# Nanobody variants against a MarR family regulator

The nanobody covers a mixed surface on a MarR family transcriptional regulator from Cytophagales: an acidic stretch of helix, an adjoining loop with aromatic side chains, and part of a helix near the C-terminus. All structures and binding effects described here are computed, not measured.

Target sequence: MTEREFDIIDELYFVTSFRQLADALNLPLEELSAGLQALARQGYIKCFYPDPDTEVEYNPVNFNQQCAQYYYLATKKGLMIHNSR

Starting nanobody: EVQLVESGGGLVQPGGSLRLSCAASGFTLSRYLMSWVRQAPGKGLEWIGRIGGSGRTYYNPSLKSLVTISRDNSKNTLYLQMNSLRAEDTATYYCARLDVGKPIDDRPTFDSFYWGQGTTVTVSS

Structure prediction before any mutation:
Amino acid sequence: MTEREFDIIDELYFVTSFRQLADALNLPLEELSAGLQALARQGYIKCFYPDPDTEVEYNPVNFNQQCAQYYYLATKKGLMIHNSR
Amino acid sequence: EVQLVESGGGLVQPGGSLRLSCAASGFTLSRYLMSWVRQAPGKGLEWIGRIGGSGRTYYNPSLKSLVTISRDNSKNTLYLQMNSLRAEDTATYYCARLDVGKPIDDRPTFDSFYWGQGTTVTVSS
Repeated sequence: MTEREFDIIDELYFVTSFRQLADALNLPLEELSAGLQALARQGYIKCFYPDPDTEVEYNPVNFNQQCAQYYYLATKKGLMIHNSR
Repeated sequence: EVQLVESGGGLVQPGGSLRLSCAASGFTLSRYLMSWVRQAPGKGLEWIGRIGGSGRTYYNPSLKSLVTISRDNSKNTLYLQMNSLRAEDTATYYCARLDVGKPIDDRPTFDSFYWGQGTTVTVSS
């Protein structure tokens, strides 16, 4: 897990919007999008759209175009790696 | 064995300040989401704030101007600084480690995995 991936998951104990993540982490949007894609590909986060209660599956074909509209939550697998238990 | 031990409570006058400590053992504090919670006599649990592994903090908006959460990683210790204390701040104060990624908010529940016995703060003239 990279330092960027650690910092992203650290903000995702609770369902959090792309905008809130960008503001909290002060990351360029392309770097945040790339980090979220890497985490989603590894099964470390879930995606939600159009609201924080409606889970959507990660789709690598359209993720870059849709990710700014999504909400995110760390999975149990993602948190276990983040905490190094 | 995972342990959280709160300390620094006691009697303080209105308008005073107090710093509470939470000594953690059996795990690395800076890898987990840590939270402060309080319970006033006869009341429910009230979330104060949290600090993540990155060091970023979030606070209950009603308390934000009165409290500061910090930690010292070399001592594996979490702190709560409280200022301008009032009688309604009389409570038992707990630190908690949150392992479960599903809470809708930061409020601790029975599913909070580890928390201490608490330290009591009394604000009285």

Numbering is sequential along each chain and follows no antibody scheme. In the starting model, binder CDR2 meets the acidic target residues Asp10 and Glu11, while binder Leu33, Arg50 and Asp106 gather around target Phe14. Each round mutates the baseline, the best binder so far.

## Round 1: Leu33 to Phe

Binder Leu33, in CDR1, rests against target Tyr13 and Phe14. Replacing it with Phe is predicted to diminish binding sharply, so Leu stays. The variant cannot be placed reliably on the target; a rigid ring may be too bulky beside this aromatic loop.

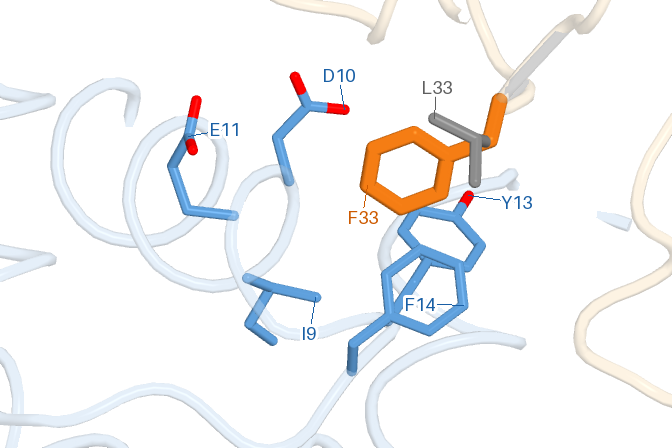
Leu33 to Phe, overlaid on the earlier pose near target Tyr13 and Phe14, with the old side chain gray, the new one orange and target residues blue. Each close-up shows one of several predicted models, with close polar atoms joined by dashes; the text counts only contacts that most of the models share.

## Round 2: Phe113 to Ile

Binder Phe113, in CDR3, has no persistent contact with the target. With Ile, predicted affinity is lower, and the baseline stands. The model settles on no dependable binding orientation, which suggests that the ring may support the shape of CDR3.

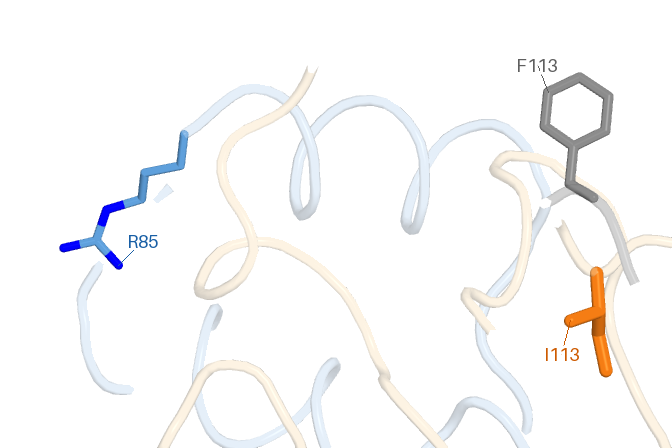
Phe113 to Ile, shown with target Arg85.

## Round 3: Pro103 to Ile

Binder Pro103, also in CDR3, likewise lacks a stable target partner. The mutation is predicted to boost binding greatly and enters the baseline.

The pose shifts, and the Ile103 backbone hydrogen bonds to target Lys76. Binder Val100 now meets target Lys76 and Leu79, and binder Asp106 reaches target Lys46. Proline restricts the backbone and lacks an amide hydrogen, so replacing it may let the loop settle against the target.

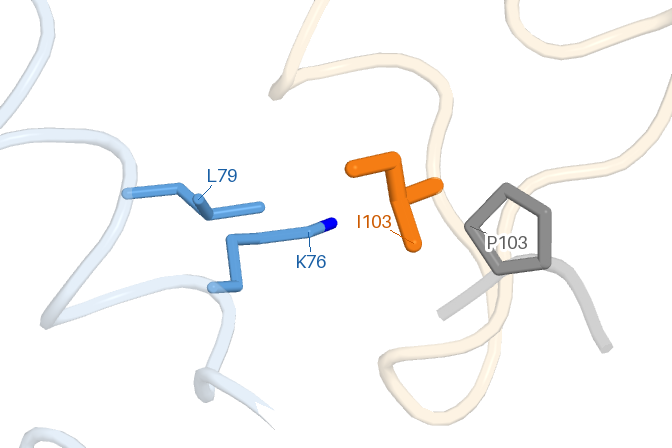
Pro103 to Ile near target Lys76 and Leu79, with the old binder overlaid on the new pose.

## Round 4: Val100 to Ile and Asp105 to Glu

In CDR3, Val100 lies against target Lys76 and Leu79, while Asp105 only grazes target Lys46. Predicted binding is essentially unchanged, and neither mutation is kept.

Ile100 extends to target Met80 and Asn83, binder Ile103 gains packing against target Lys76, and Glu105 remains marginal. The contacts do not explain why the extra packing brings no net gain.

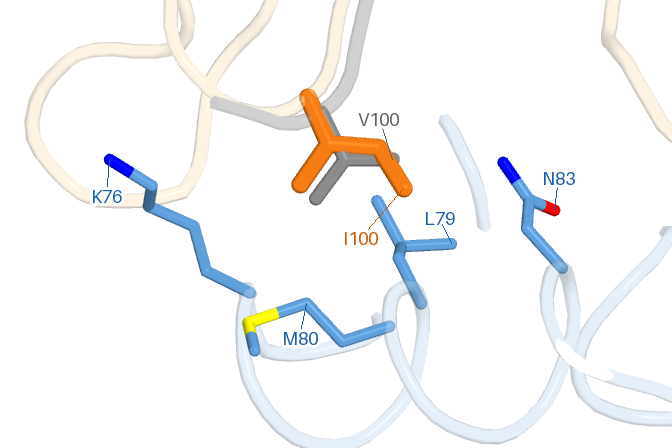
Val100 to Ile beside target Lys76, Leu79, Met80 and Asn83.

## Round 5: Arg56 to Ile

Binder Arg56, in CDR2, forms a salt bridge with target Glu11 and touches target Ala24, hydrogen bonding to its backbone. Ile leaves predicted affinity about the same, so Arg remains. Ile56 simply leans on Glu11. Perhaps the polar bonds of Arg barely repay the cost of shedding water.

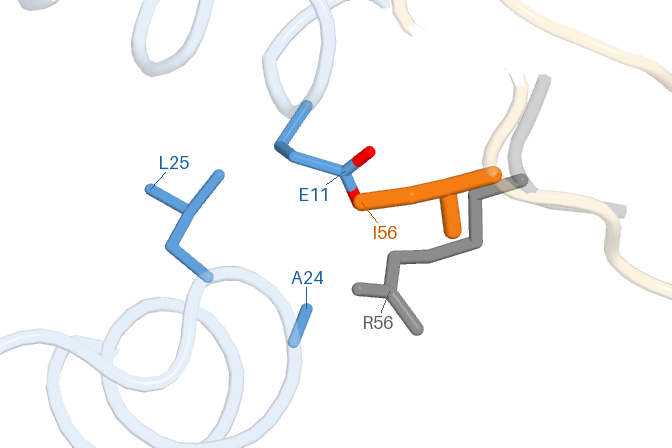
Arg56 to Ile near target Glu11, Ala24 and Leu25.

## Round 6: Arg50 to Lys and Val100 to Leu

Arg50 in CDR2 sits against target Phe14, and Val100 against target Lys76 and Leu79. The pair is computed to be unfavorable and is dropped.

Lys50 still touches Phe14. Leu100 keeps Leu79 and reaches target Met80 and Asn83, but leaves Lys76. Either that altered fit or the loss of arginine's flat guanidinium group could be responsible.

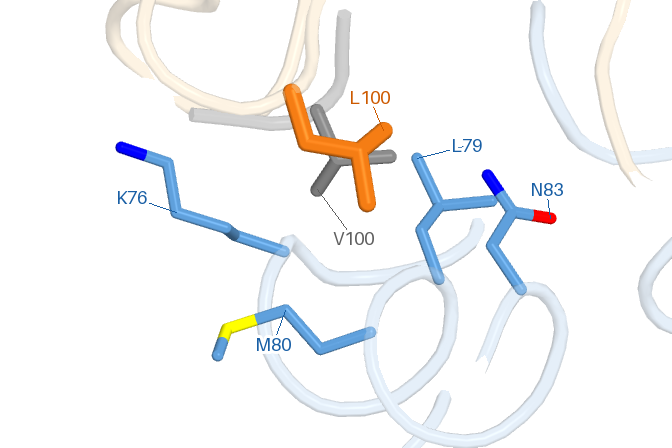
Val100 to Leu with target Lys76, Leu79, Met80 and Asn83.

## Round 7: Arg50 to Tyr

Binder Arg50, the neighbor of target Phe14, now changes alone. Predicted binding holds roughly level, and the baseline is retained. Tyr50 also lies against Phe14, suggesting that a broad packing surface matters more here than positive charge.

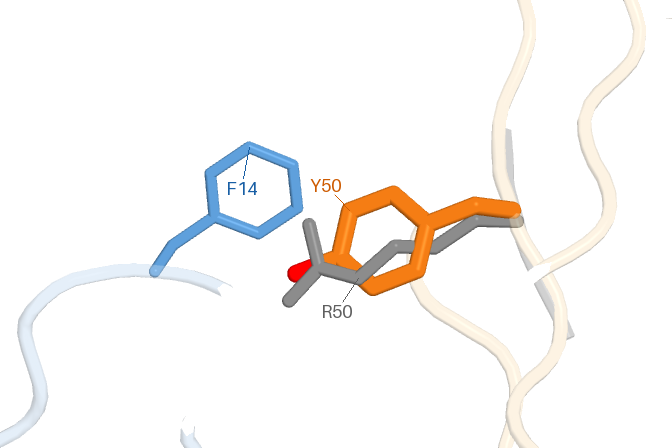
Arg50 to Tyr beside target Phe14.

## Round 8: Arg56 to Tyr

An aromatic ring replaces binder Arg56, which links target Glu11 and Ala24. Predicted binding is reduced, so Arg stays.

Tyr56 touches both partners without the salt bridge or hydrogen bond. Binder Ser54 gains a hydrogen bond to Glu11, while binder Val100 loses target Lys76. Since Ile is tolerated without those polar bonds, the ring's bulk is a likelier cause than the missing charge.

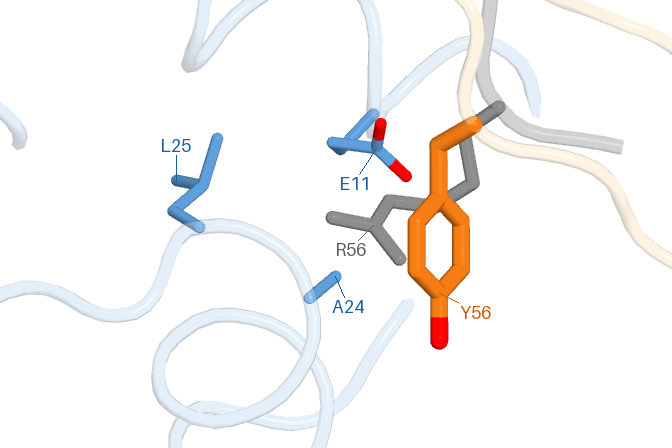
Arg56 to Tyr near target Glu11, Ala24 and Leu25.

## Round 9: Tyr58 to Arg and Pro108 to Ile

Tyr58 in CDR2 hydrogen bonds to target Glu11, and Pro108 in CDR3 rests on target Phe14. Together the mutations are predicted to diminish binding, and both are discarded.

Arg58 forms a salt bridge with Glu11, Ile108 adds target Tyr13, and the binder Gly101 backbone bonds to target Lys76. However, binder Leu33, Val100 and Arg107 lose contacts with target Phe14, Lys76 and Pro52, respectively. These scattered losses may outweigh the gains.

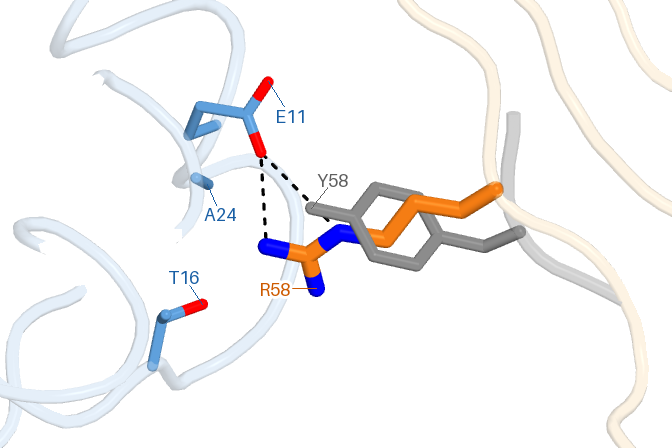
Tyr58 to Arg with target Glu11, Thr16 and Ala24.

## Round 10: Tyr58 to His

Binder Tyr58, hydrogen bonded to target Glu11, gives way to a smaller ring. Predicted affinity is higher, and His58 joins the baseline.

His58 keeps the bond to Glu11, and binder Arg56 gains one to the backbone of target Asp7. The shorter side chain may let CDR2 fit the acidic helix more closely.

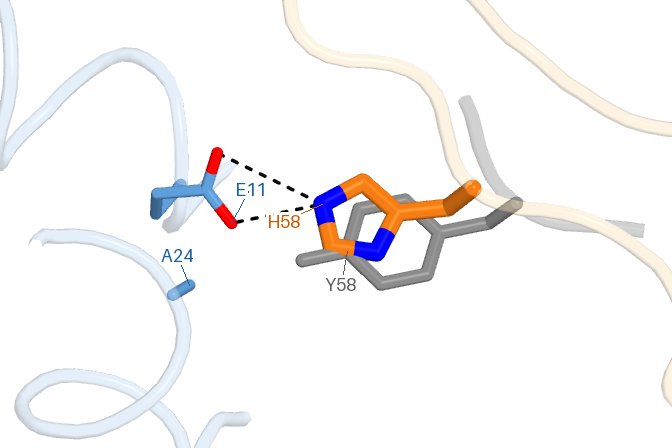
Tyr58 to His near target Glu11 and Ala24.

## Round 11: Arg56 to Asn and Asp106 to Tyr

Arg56 engages target Glu11 and Asp7. Asp106, in CDR3, forms a salt bridge with target Lys46, touches target Thr75 and hydrogen bonds to the target Lys76 backbone. The combination is computed to be strongly unfavorable and is set aside.

Asn56 hydrogen bonds to Glu11 and the target Ala24 backbone. Tyr106 touches only target Leu73, and binder Arg107 loses target Phe48. Dismantling the aspartate's polar network is a plausible cause, though neither mutation is tested alone.

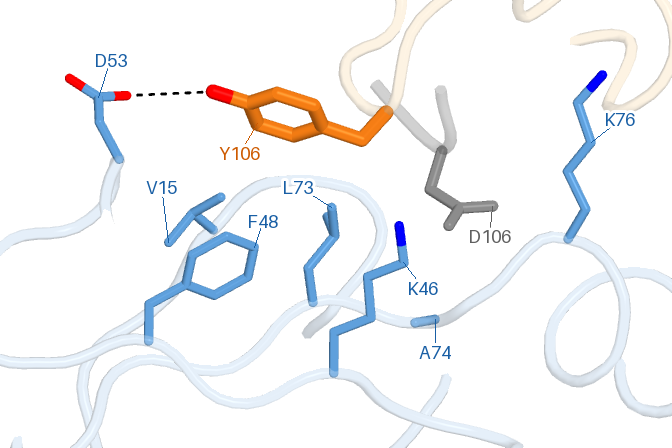
Asp106 to Tyr among target Lys46, Phe48, Leu73 and Lys76.

## Round 12: Gly53 to Leu and Val100 to Ile

Gly53, in CDR2, hydrogen bonds through its backbone to target Asp10, and Val100 contacts target Lys76 and Leu79. Predicted binding is improved, and both mutations carry forward.

Leu53 keeps the backbone bond and adds packing against target Phe6 and Asn83. Ile100 extends to target Met80 and Asn83, while binder Ser54 loses its packing against Asp10. Added nonpolar burial probably helps. Round 4 hints that Leu53 matters more, but Ile100 has a companion mutation there too, so the credit remains uncertain.

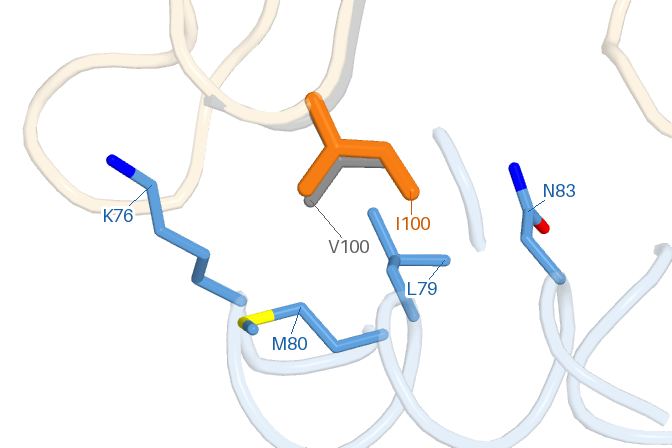
Val100 to Ile against target Lys76, Leu79, Met80 and Asn83.

## Round 13: Gly52 to Arg and Arg56 to Tyr

In CDR2, Gly52 just brushes target Asp10, while Arg56 bonds to target Glu11 and Asp7. Predicted affinity is much lower, leaving the baseline in place.

Arg52 forms salt bridges with Asp10 and Glu11 and touches target Tyr13. Yet Tyr56 hardly reaches Glu11, binder His58 loses its bond to that residue, and binder Pro108 leaves Tyr13. The large new side chains may displace neighbors that already fit.

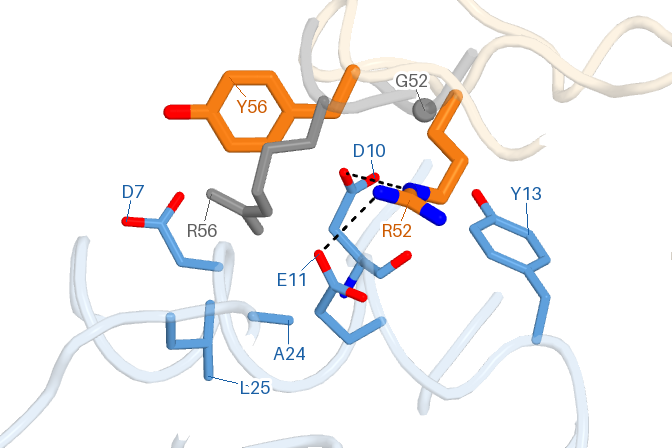
Gly52 to Arg and Arg56 to Tyr near target Asp7, Asp10, Glu11 and Tyr13.

## Round 14: Ile103 to Asp

Binder Ile103 holds target Lys76 through a backbone hydrogen bond. Asp is computed to be unfavorable and is not adopted.

Despite its complementary charge, Asp103 makes only glancing contact with Lys76, while binder His58 gains packing against target Glu11. Removing proline thus seems insufficient: the branched, nonpolar Ile may also help position the backbone.

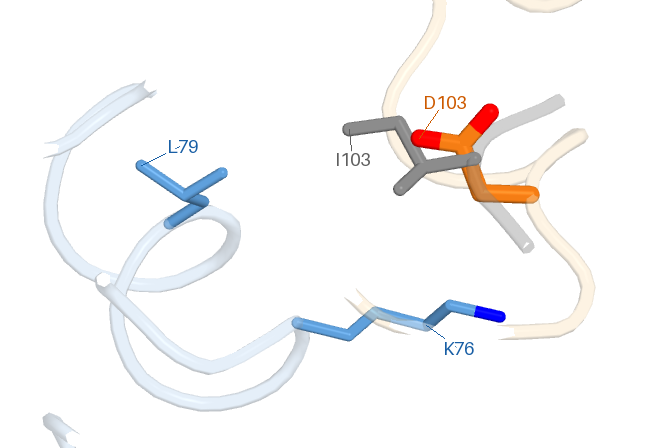
Ile103 to Asp beside target Lys76 and Leu79.

## Round 15: Ile103 to Tyr and Arg107 to Asn

Ile103 bonds to target Lys76. Arg107, also in CDR3, lies across target Phe48 and Leu73, hydrogen bonds to the target Pro52 backbone and forms a salt bridge with target Asp53. With both mutations, predicted binding is reduced, and neither is kept.

Tyr103 spreads over target Ala74, Thr75, Lys76 and Leu79, trading the Lys76 bond for one to the Ala74 backbone. Asn107 turns to target Phe14 and Val15, and binder Ile100 loses Lys76. The new contacts apparently cannot replace the old.

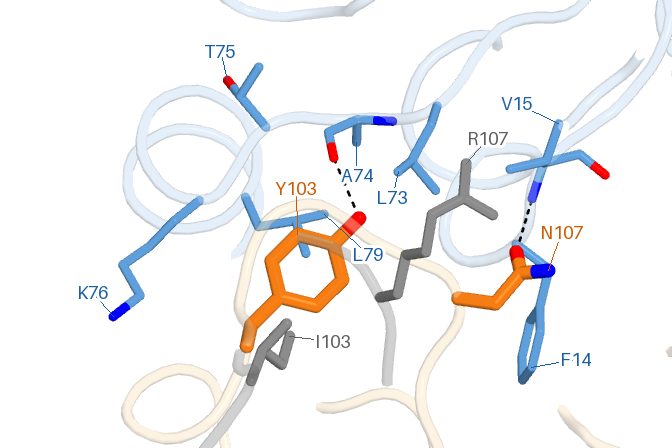
Ile103 to Tyr and Arg107 to Asn with target Phe14, Val15, Ala74 and Lys76.

## Round 16: Leu53 to Lys

Binder Leu53 nestles against target Phe6 and Asn83, its backbone bonded to target Asp10. Lys is predicted to diminish binding, so Leu remains.

Lys53 keeps Phe6 and Asp10 but exchanges Asn83 for target His82, hydrogen bonding to its backbone. Binder His58 adds packing against target Glu11. Partly burying a charge may cost more than these contacts return.

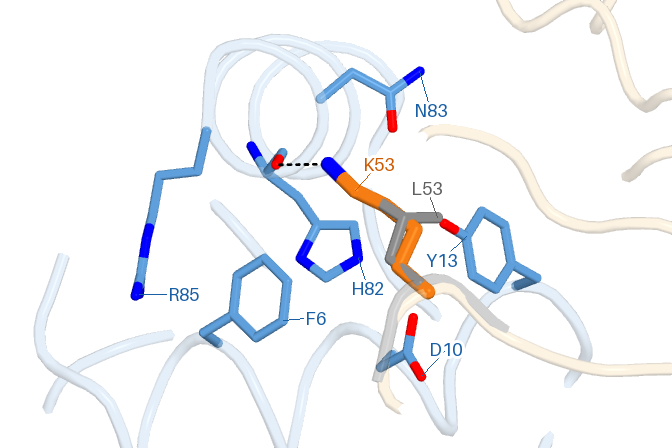
Leu53 to Lys among target Phe6, Asp10, His82 and Asn83.

## Round 17: Leu33 to Phe and Pro108 to Asn

Binder Leu33 touches target Tyr13, and binder Pro108 touches target Tyr13 and Phe14. Predicted binding is greatly reduced, and the baseline holds.

Phe33 contacts both rings, while Asn108 touches Phe14 and bonds to the Tyr13 backbone. Binder Arg56 even gains a salt bridge with target Asp7. These contacts do not explain the drop, although it agrees with the result for Phe33 alone in round 1.

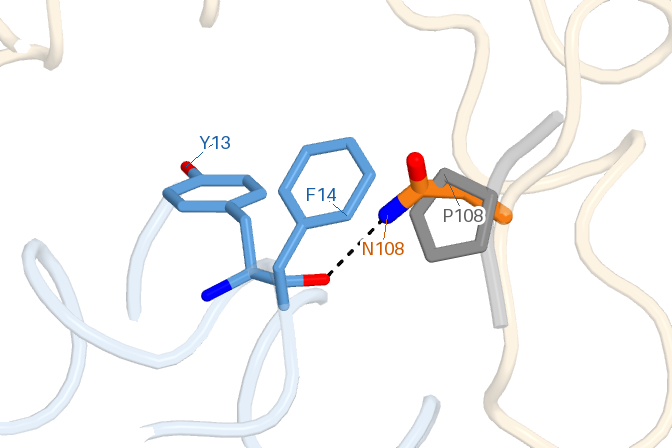
Pro108 to Asn beside target Tyr13 and Phe14.

## The resulting design

The best design is the baseline from round 12, carrying Gly53 to Leu, Tyr58 to His, Val100 to Ile and Pro103 to Ile. Its predicted affinity is much higher than that of the start, and its interface is modelled with confidence.

Final sequence: EVQLVESGGGLVQPGGSLRLSCAASGFTLSRYLMSWVRQAPGKGLEWIGRIGLSGRTHYNPSLKSLVTISRDNSKNTLYLQMNSLRAEDTATYYCARLDIGKIIDDRPTFDSFYWGQGTTVTVSS

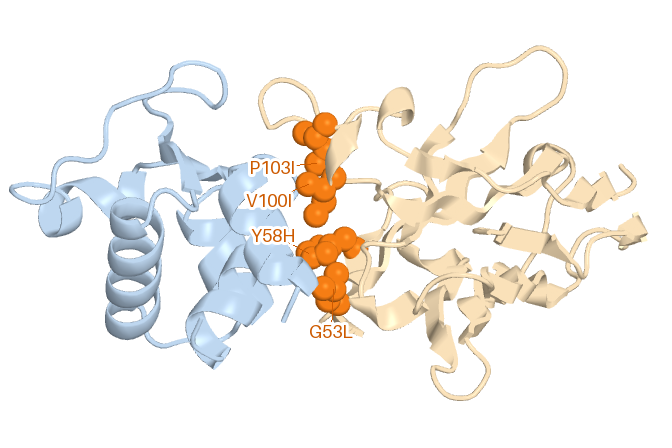
The whole final complex, with the target pale blue, the binder pale orange and side chains that differ from the start as orange spheres.

## What this target wants from a binder

In CDR3, the predictions most clearly favor Ile103, whose backbone bonds to target Lys76, over Pro or Asp. Ile100 is accommodated along the same target helix. Binder Asp106 and Arg107 complement the charges of target Lys46 and Asp53, though the evidence for keeping them comes from paired mutations.

Along the acidic helix, the predictions favor a compact hydrogen bonding ring, His, at binder position 58, and nonpolar Leu over Lys at position 53, beside target Phe6. Binder Ser54 supplies hydrogen bonds to target Asp10. Position 56 accepts Arg or Ile, and position 50 accepts Arg or Tyr against target Phe14. Binder Leu33 and Pro108 cover the aromatic loop with modest nonpolar side chains.

The predictions argue against aromatic bulk at binder positions 33 and 56, and against replacing Phe113 with Ile, even though it has no lasting target contact. They favor preserving the existing fit over adding salt bridges or hydrogen bonds at a neighbor's expense.